A largely helical surface that mixes acids, bases, amides and aromatic rings poses an awkward chemical problem: a binder must cover the rings while replacing the water it strips from the polar groups. The surface here belonged to ABC-three component system middle component 6 from Staphylococcaceae (possibly just one domain of it), and the binder was an antibody Fv. All structures and outcomes below were computed, and none was measured in a lab.

Target sequence: MLIIDENSKPIDTIYYTAGCIMQCLKKESSESDEIYNTIRRNFNENLDFSTYLLALNFLFLIDKVMVDEKGILKCI

Starting Fv: VH: QVQLKQSDAELVKPGASVKISCKASGYTFTDYFMHWVKQKPEQGLDWIGYIFPQTGSTKYNEKFKDKVTLTADKSSSTASMHLNSLTSEDSAVYFCKRNQNKKDYWGQGTTLTVSS VL: DILMTQSHKFMSTSVGDRVSITCKASQDIDGFLAWYQQKPGRSPKVLIYSASSRQTGVPDRFTGSGSGTDFTLTISNVQSEDLTDYFCQQLDSNVQTFGVGTKLELK

This is the structural model for those sequences.
Amino acid sequence: MLIIDENSKPIDTIYYTAGCIMQCLKKESSESDEIYNTIRRNFNENLDFSTYLLALNFLFLIDKVMVDEKGILKCI
Amino acid sequence: QVQLKQSDAELVKPGASVKISCKASGYTFTDYFMHWVKQKPEQGLDWIGYIFPQTGSTKYNEKFKDKVTLTADKSSSTASMHLNSLTSEDSAVYFCKRNQNKKDYWGQGTTLTVSS
Amino acid sequence: DILMTQSHKFMSTSVGDRVSITCKASQDIDGFLAWYQQKPGRSPKVLIYSASSRQTGVPDRFTGSGSGTDFTLTISNVQSEDLTDYFCQQLDSNVQTFGVGTKLELK
Repeated sequence: MLIIDENSKPIDTIYYTAGCIMQCLKKESSESDEIYNTIRRNFNENLDFSTYLLALNFLFLIDKVMVDEKGILKCI
Repeated sequence: QVQLKQSDAELVKPGASVKISCKASGYTFTDYFMHWVKQKPEQGLDWIGYIFPQTGSTKYNEKFKDKVTLTADKSSSTASMHLNSLTSEDSAVYFCKRNQNKKDYWGQGTTLTVSS
Repeated sequence: DILMTQSHKFMSTSVGDRVSITCKASQDIDGFLAWYQQKPGRSPKVLIYSASSRQTGVPDRFTGSGSGTDFTLTISNVQSEDLTDYFCQQLDSNVQTFGVGTKLELK
């Protein structure tokens, strides 16, 4: 089990954040900025934008997300 | 310690334009959406739109998209709302706000009066 | 857009009574709902976040309940300063929508 707290390693925070992104996308496809704000609003108020982008980039690299021509993120 | 300080009340003539500002302090301005809300006593609260200062991206309520332009200045931590072609229907109190599930912050409001 | 419905624009009560204000969402918003109090000439003040969590400094007589689509703000032992306006807002979406408000008045 991956637990996020103030002692979490950066990579562990990235995996948790990636999970939050996937949870948001399974509910509804949306723009990247909207997902970031949703995560901060509802899941992790301490998430900085750089960590979010790393998590999103990780999901792109492992082929879990795609973006359409309008900039909408979707689960693959 | 989070503060949203809005510009002073405005009295303007029909057809003019106005800019209402919202200066943020006590948090990282670029990390949060800034929302704008219109309140008329008889009509409740209308969401106008948001801006994300980090990227400059905006989203507008369709009702206001031709009336309002939202901007943000990272260097001064100030969000601004420009209203054009003012009519008496634009007379209202306008709020900036920052949403957070646990902590939600509102500016003090800016009263706009458009004299007909 | 998620429509937030407060069925009563006005509610009458007496000091010391218990009153419940309801809010209904047009779709499941889980627990992502806030209740606001607004006094004349002031900006809204958050009372309840996450449907049931009381904001710091808010008296115990204010309680929030519900999840999904049906939410309730309950004020027990109503005080004279509580006779003002109450709004709900969903926070499930970045598009903000609010209930029209319920004004609590003296019977």

H: and L: mark the heavy and light chains, each numbered sequentially, and residues without a prefix belong to the target.

At the start, CDR-H2 and H:Phe33 covered Asp33, Glu34, Tyr36, Asn37 and Phe49, with H:Lys59 forming a salt bridge to Glu34. H:Tyr32 met Arg40, while CDR-H3 and CDR-L3 converged on Arg41. Each round tested one substitution on the best design so far, initially this starting Fv.

The first round, H:F52Y, was predicted to bind more loosely than the start. H:Phe52 in CDR-H2 had rested against Asp33 and Tyr36, and with tyrosine there the model could not place the binder reliably. The added hydroxyl may have lacked room or a partner.

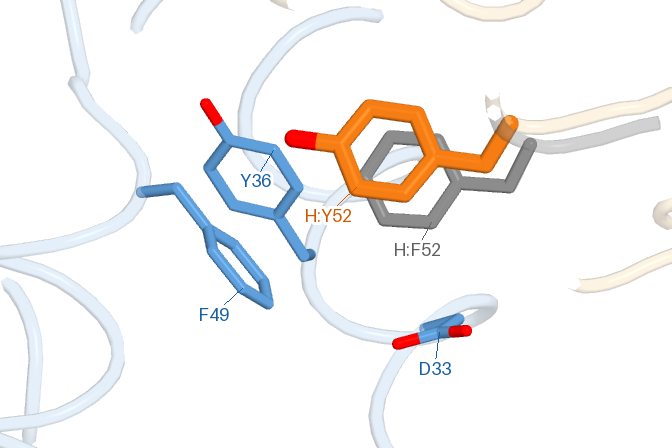
H:F52Y laid onto the earlier pose near Asp33, Tyr36 and Phe49, with the old side chain gray, the new one orange and target residues blue. Throughout, dashed lines are the polar contacts of just the one model drawn; the text counts only contacts that most of the models share.

With H:F52L, the modelled binder may well have held the target less avidly. Leucine kept the hydrophobicity but gave up the flat ring against Asp33 and Tyr36, and again no dependable pose emerged. Together, the two results suggested that phenylalanine's exact shape mattered.

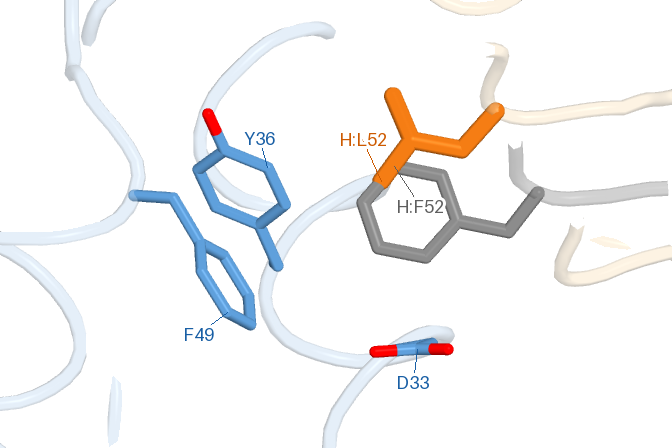
H:F52L beside Asp33, Tyr36 and Phe49.

In the model, H:N101D appeared to leave the binder worse at binding. H:Asn101 in CDR-H3 had lain against Arg41, with a hydrogen bond between their backbones. An acid near arginine sounds attractive, but Glu45 was also close and may have repelled it. The variant's placement was too uncertain to tell.

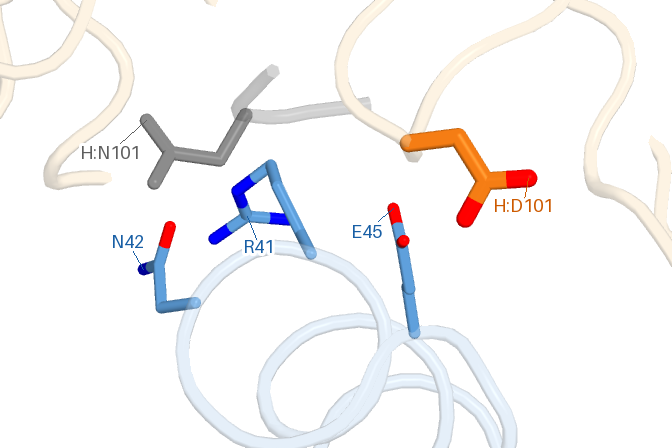
H:N101D laid onto the earlier pose near Arg41, Asn42 and Glu45.

L:S93D was also predicted to be looser than the start. L:Ser93 in CDR-L3 had only grazed Arg41, and the aspartate version gave no trustworthy complex. The larger side chain might have disturbed the loop, with nearby Glu28 perhaps adding repulsion.

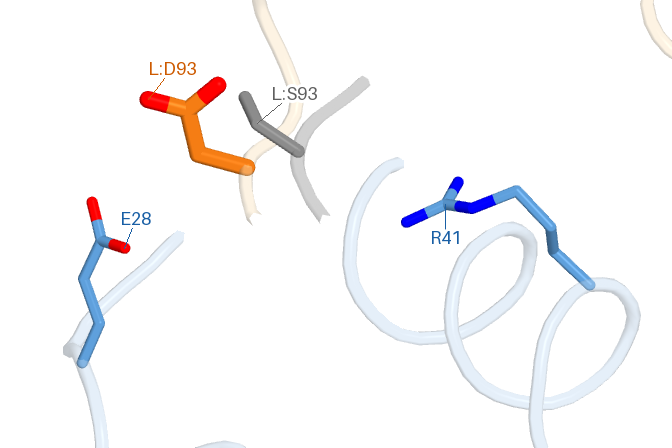
L:S93D laid onto the earlier pose near Glu28 and Arg41.

With H:S57A, computed affinity fell. H:Ser57 in CDR-H2 had hydrogen-bonded to Asp33, which alanine's side chain cannot do. Losing the hydroxyl was a plausible cause, although the resulting pose was unreliable.

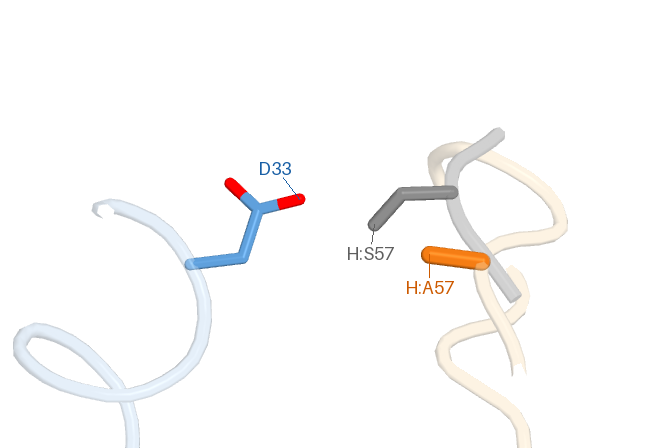
H:S57A beside Asp33.

H:Y50R appeared to leave the modelled binder no better or worse. This CDR-H2 position exchanged a hydrogen bond to Glu34 for a salt bridge, and L:Asn94 gained contact with the same glutamate. However, H:Gln54 left Phe49, H:Thr55 stopped packing on Asp33, and H:Ser57 lost its bond to Asp33. Gains and losses seemingly cancelled, and the starting design stayed.

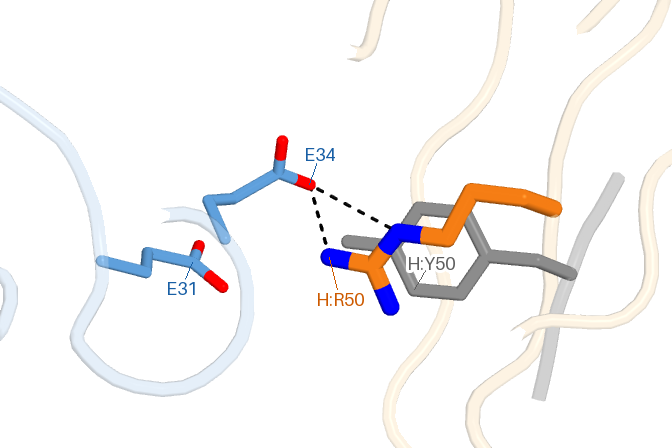
H:Y50R beside Glu31 and Glu34.

H:N99D was predicted to bind far more tightly and became the best design so far. H:Asn99 in CDR-H3 had made no lasting contact, whereas aspartate formed a salt bridge with Arg41. The backbone of H:Asp31 also gained a hydrogen bond to Tyr36, and H:Thr55 reached Phe49. Since asparagine and aspartate are nearly the same shape, the likely benefit was a countercharge for an arginine already enclosed by the binder's loops.

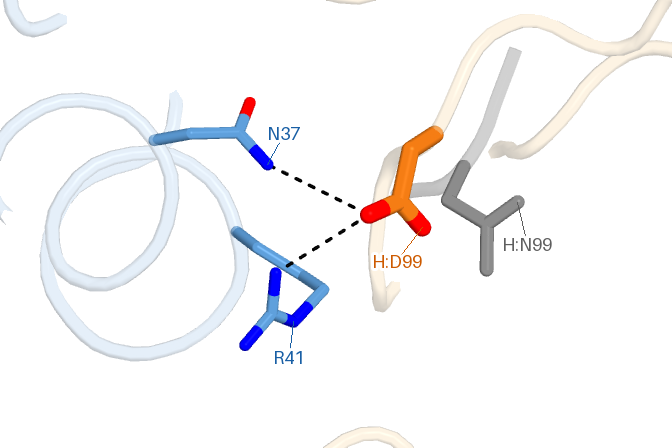
H:N99D beside Asn37 and Arg41.

With H:F52Y on this new background, the binder was expected to hold on far less avidly. The phenylalanine had by then been touching Phe49 as well as Asp33 and Tyr36, and tyrosine again left the complex poorly defined. The new salt bridge evidently could not compensate.

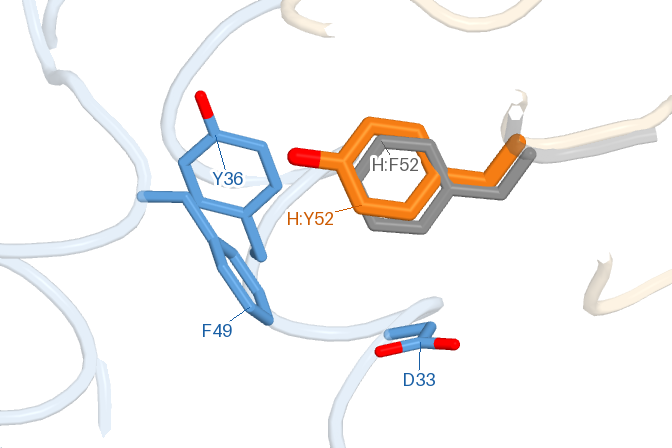
H:F52Y laid onto the preceding best pose near Asp33, Tyr36 and Phe49.

In the model, L:Q96L appeared to improve binding, and it was carried forward with H:N99D. Neither glutamine nor leucine at this CDR-L3 position steadily touched the target. H:Asp99 gained packing on Asn37, while H:Gln100 left Glu45 and H:Asn101 lost its backbone bond to Arg41. Leucine may have helped seat the neighbouring loops, but the contacts alone did not explain the gain.

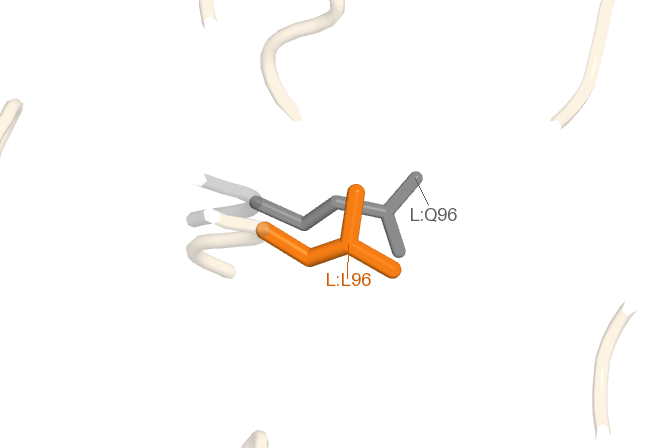
L:Q96L, with no target residue close enough to draw.

H:N101R was predicted to be looser than the best design so far. The asparagine had been resting on Glu45, whereas arginine spread across Arg41, Asn42 and Glu45 and bonded to the Phe43 backbone. Despite further gains elsewhere, H:Asp99 lost its hydrogen bond to Asn37, H:Asp31 lost its bond to Tyr36, and H:Phe33 left Glu34. With both charges disfavored, a small neutral residue seemed to suit this position.

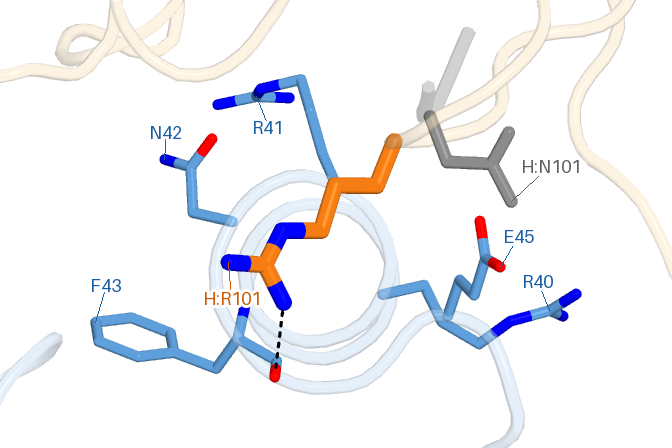
H:N101R among Arg40, Arg41, Asn42, Phe43 and Glu45.

With L:Q55A, the modelled binder may well have bound far less avidly. This CDR-L2 position had no steady target contact before or after. Yet the same Asn37, Tyr36 and Glu34 contacts disappeared as in the previous round, while a few others formed. The glutamine may have supported the heavy-chain loops indirectly, though the size of the drop remained unexplained.

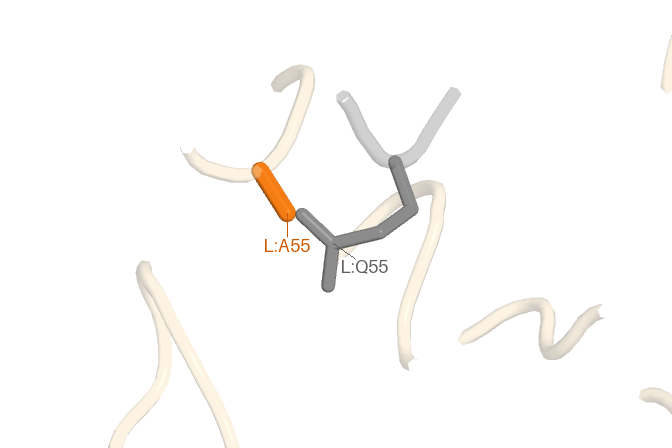
L:Q55A, with no target residue within drawing range.

H:F52Y, now alongside H:N99D+L:Q96L, appeared to leave the binder much worse in the model. Phenylalanine's packing on Asp33, Tyr36 and Phe49 once more gave way to an uncertain pose. The recurrence across backgrounds pointed to a local intolerance of the hydroxyl.

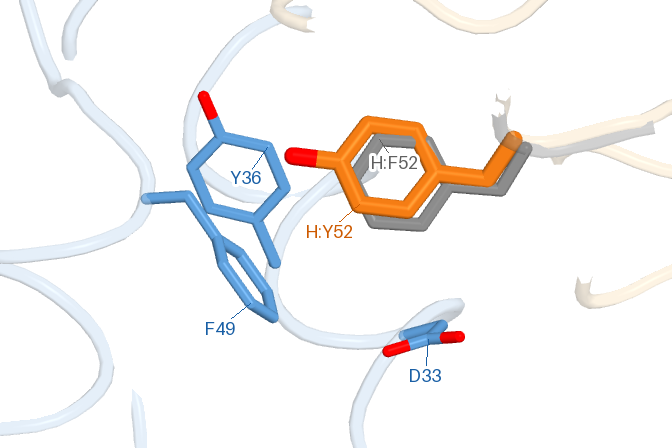
H:F52Y laid onto the H:N99D+L:Q96L pose near Asp33, Tyr36 and Phe49.

L:L91Y was predicted to be far looser than the best design so far. L:Leu91 in CDR-L3 had packed on Arg41 and used its backbone to bond to Arg41 and Asn42. Tyrosine kept the Arg41 contacts but lost Asn42, while H:Asp99 stopped packing on Asn37 and H:Asp31 released Tyr36. The bulkier ring probably shifted the fit around the arginine.

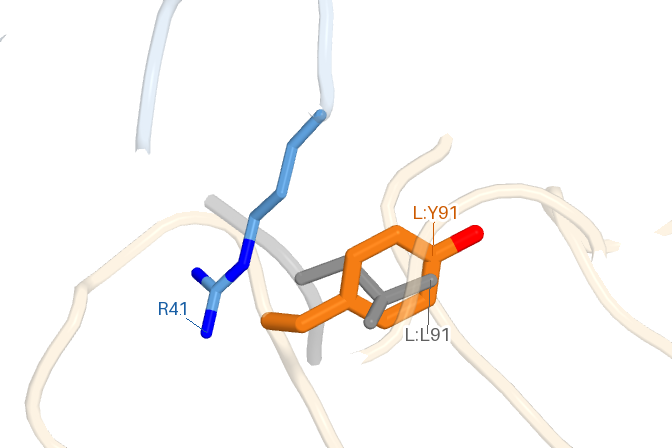
L:L91Y beside Arg41.

With H:F33Y, computed affinity dropped sharply. H:Phe33 in CDR-H1 had covered Asp33, Glu34 and Asn37, but tyrosine retained only Asn37. The H:Thr55 bond to Asp33, the H:Tyr50 packing on Glu34 and the H:Asp31 bond to Tyr36 also went. A hydroxyl could in principle bond to those acids, but here it seemed to crowd them.

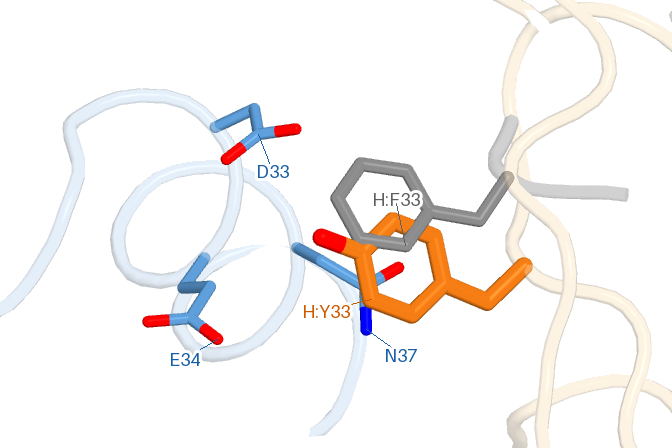
H:F33Y beside Asp33, Glu34 and Asn37.

In the model, H:D99R appeared to make binding far worse. Aspartate had paired with Arg41 while packing on and hydrogen-bonding to Asn37, and arginine yielded no credible pose. A long cation facing Arg41 would be expected to repel and crowd it. Predicted binding thus ran from acid through amide to base, strongest with the acid.

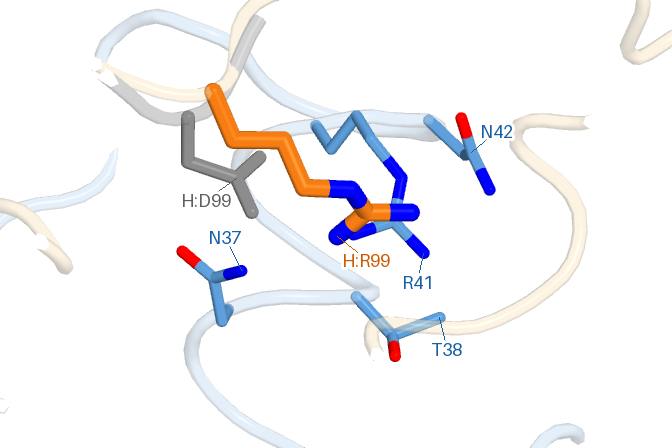
H:D99R laid onto the earlier pose near Asn37, Thr38, Arg41 and Asn42.

H:S57T was predicted to be on par with the best design so far and was not adopted. Threonine preserved serine's hydrogen bond to Asp33. Set against the alanine result, this suggested that the hydroxyl was useful and an extra methyl made little difference.

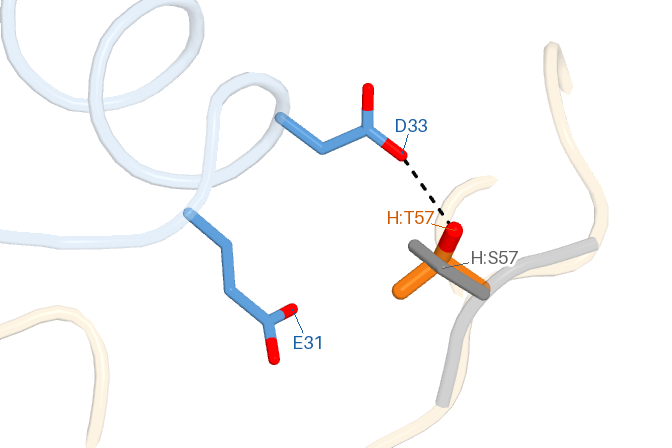
H:S57T beside Glu31 and Asp33.

With L:S93N, the modelled binder may well have bound less avidly. Where serine had just brushed Arg41, asparagine gained a backbone hydrogen bond to it, but H:Asp31 lost its bond to Tyr36. Because neutral asparagine fell short as aspartate had, size or loop shape seemed a better explanation than charge alone.

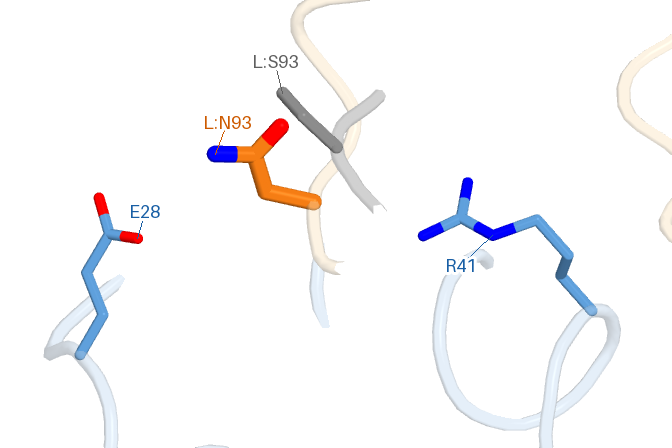
L:S93N beside Glu28 and Arg41.

In the model, H:Q100G appeared to improve binding, and it was kept. Both glutamine and glycine at this CDR-H3 position only skimmed Arg41. However, H:Asn101 gained a hydrogen bond to the Arg41 backbone and H:Lys103 reached Glu45, although H:Phe33 left Glu34. Glycine's small size and backbone freedom may have let the loop settle more favorably.

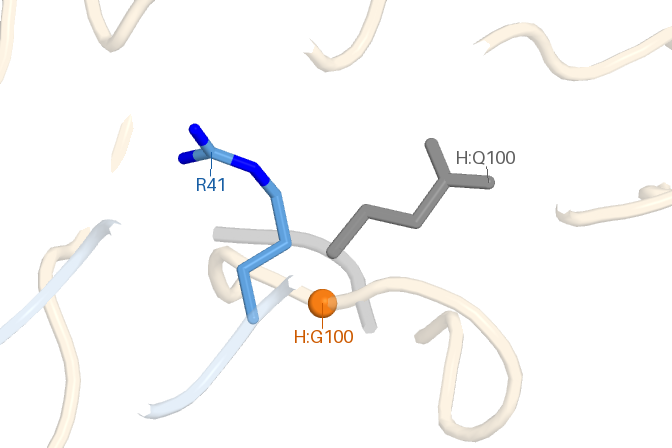
H:Q100G beside Arg41.

The best design overall was therefore H:N99D+H:Q100G+L:Q96L. It had a confidently modelled interface and was predicted to bind far better than the start.

Final Fv: VH: QVQLKQSDAELVKPGASVKISCKASGYTFTDYFMHWVKQKPEQGLDWIGYIFPQTGSTKYNEKFKDKVTLTADKSSSTASMHLNSLTSEDSAVYFCKRDGNKKDYWGQGTTLTVSS VL: DILMTQSHKFMSTSVGDRVSITCKASQDIDGFLAWYQQKPGRSPKVLIYSASSRQTGVPDRFTGSGSGTDFTLTISNVQSEDLTDYFCQQLDSNVLTFGVGTKLELK

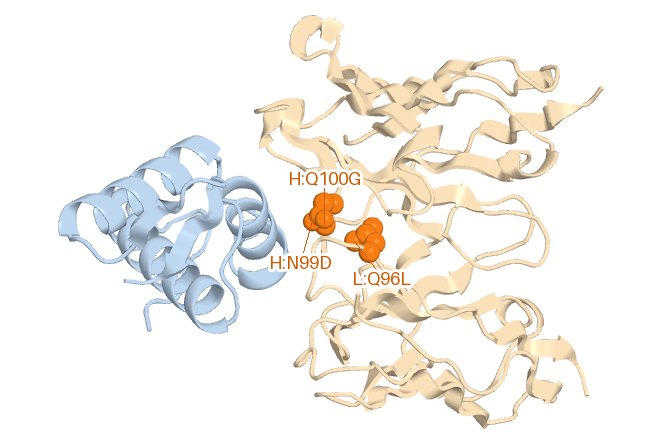
The whole final complex, with the target pale blue, the binder pale orange and the side chains that differ from the start as orange spheres.

For this target, the predictions favored building around Arg41, with aspartate at H:99 as its countercharge, leucine at L:91 against it, and a small neutral residue at H:101. They favored phenylalanine at H:33 over Asp33 and Asn37, and at H:52 against Asp33, Tyr36 and Phe49. The acids were met by hydroxyls at H:50, H:55 and H:57, although the H:57 bond did not persist in the final model and arginine served about equally at H:50. The final model also paired H:Lys59 with Glu34, H:Lys103 with Glu45 and L:Asp92 with Lys27, and had L:Asn94 bonding along the helix, but those positions were never varied.

Among residues with little direct contact, the predictions favored glycine at H:100, leucine at L:96, glutamine at L:55 and serine at L:93. They argued against tyrosine at H:33, H:52 or L:91, leucine at H:52, alanine at H:57 or L:55, either charge at H:101, enlarging L:93, and a positive charge at H:99 facing Arg41.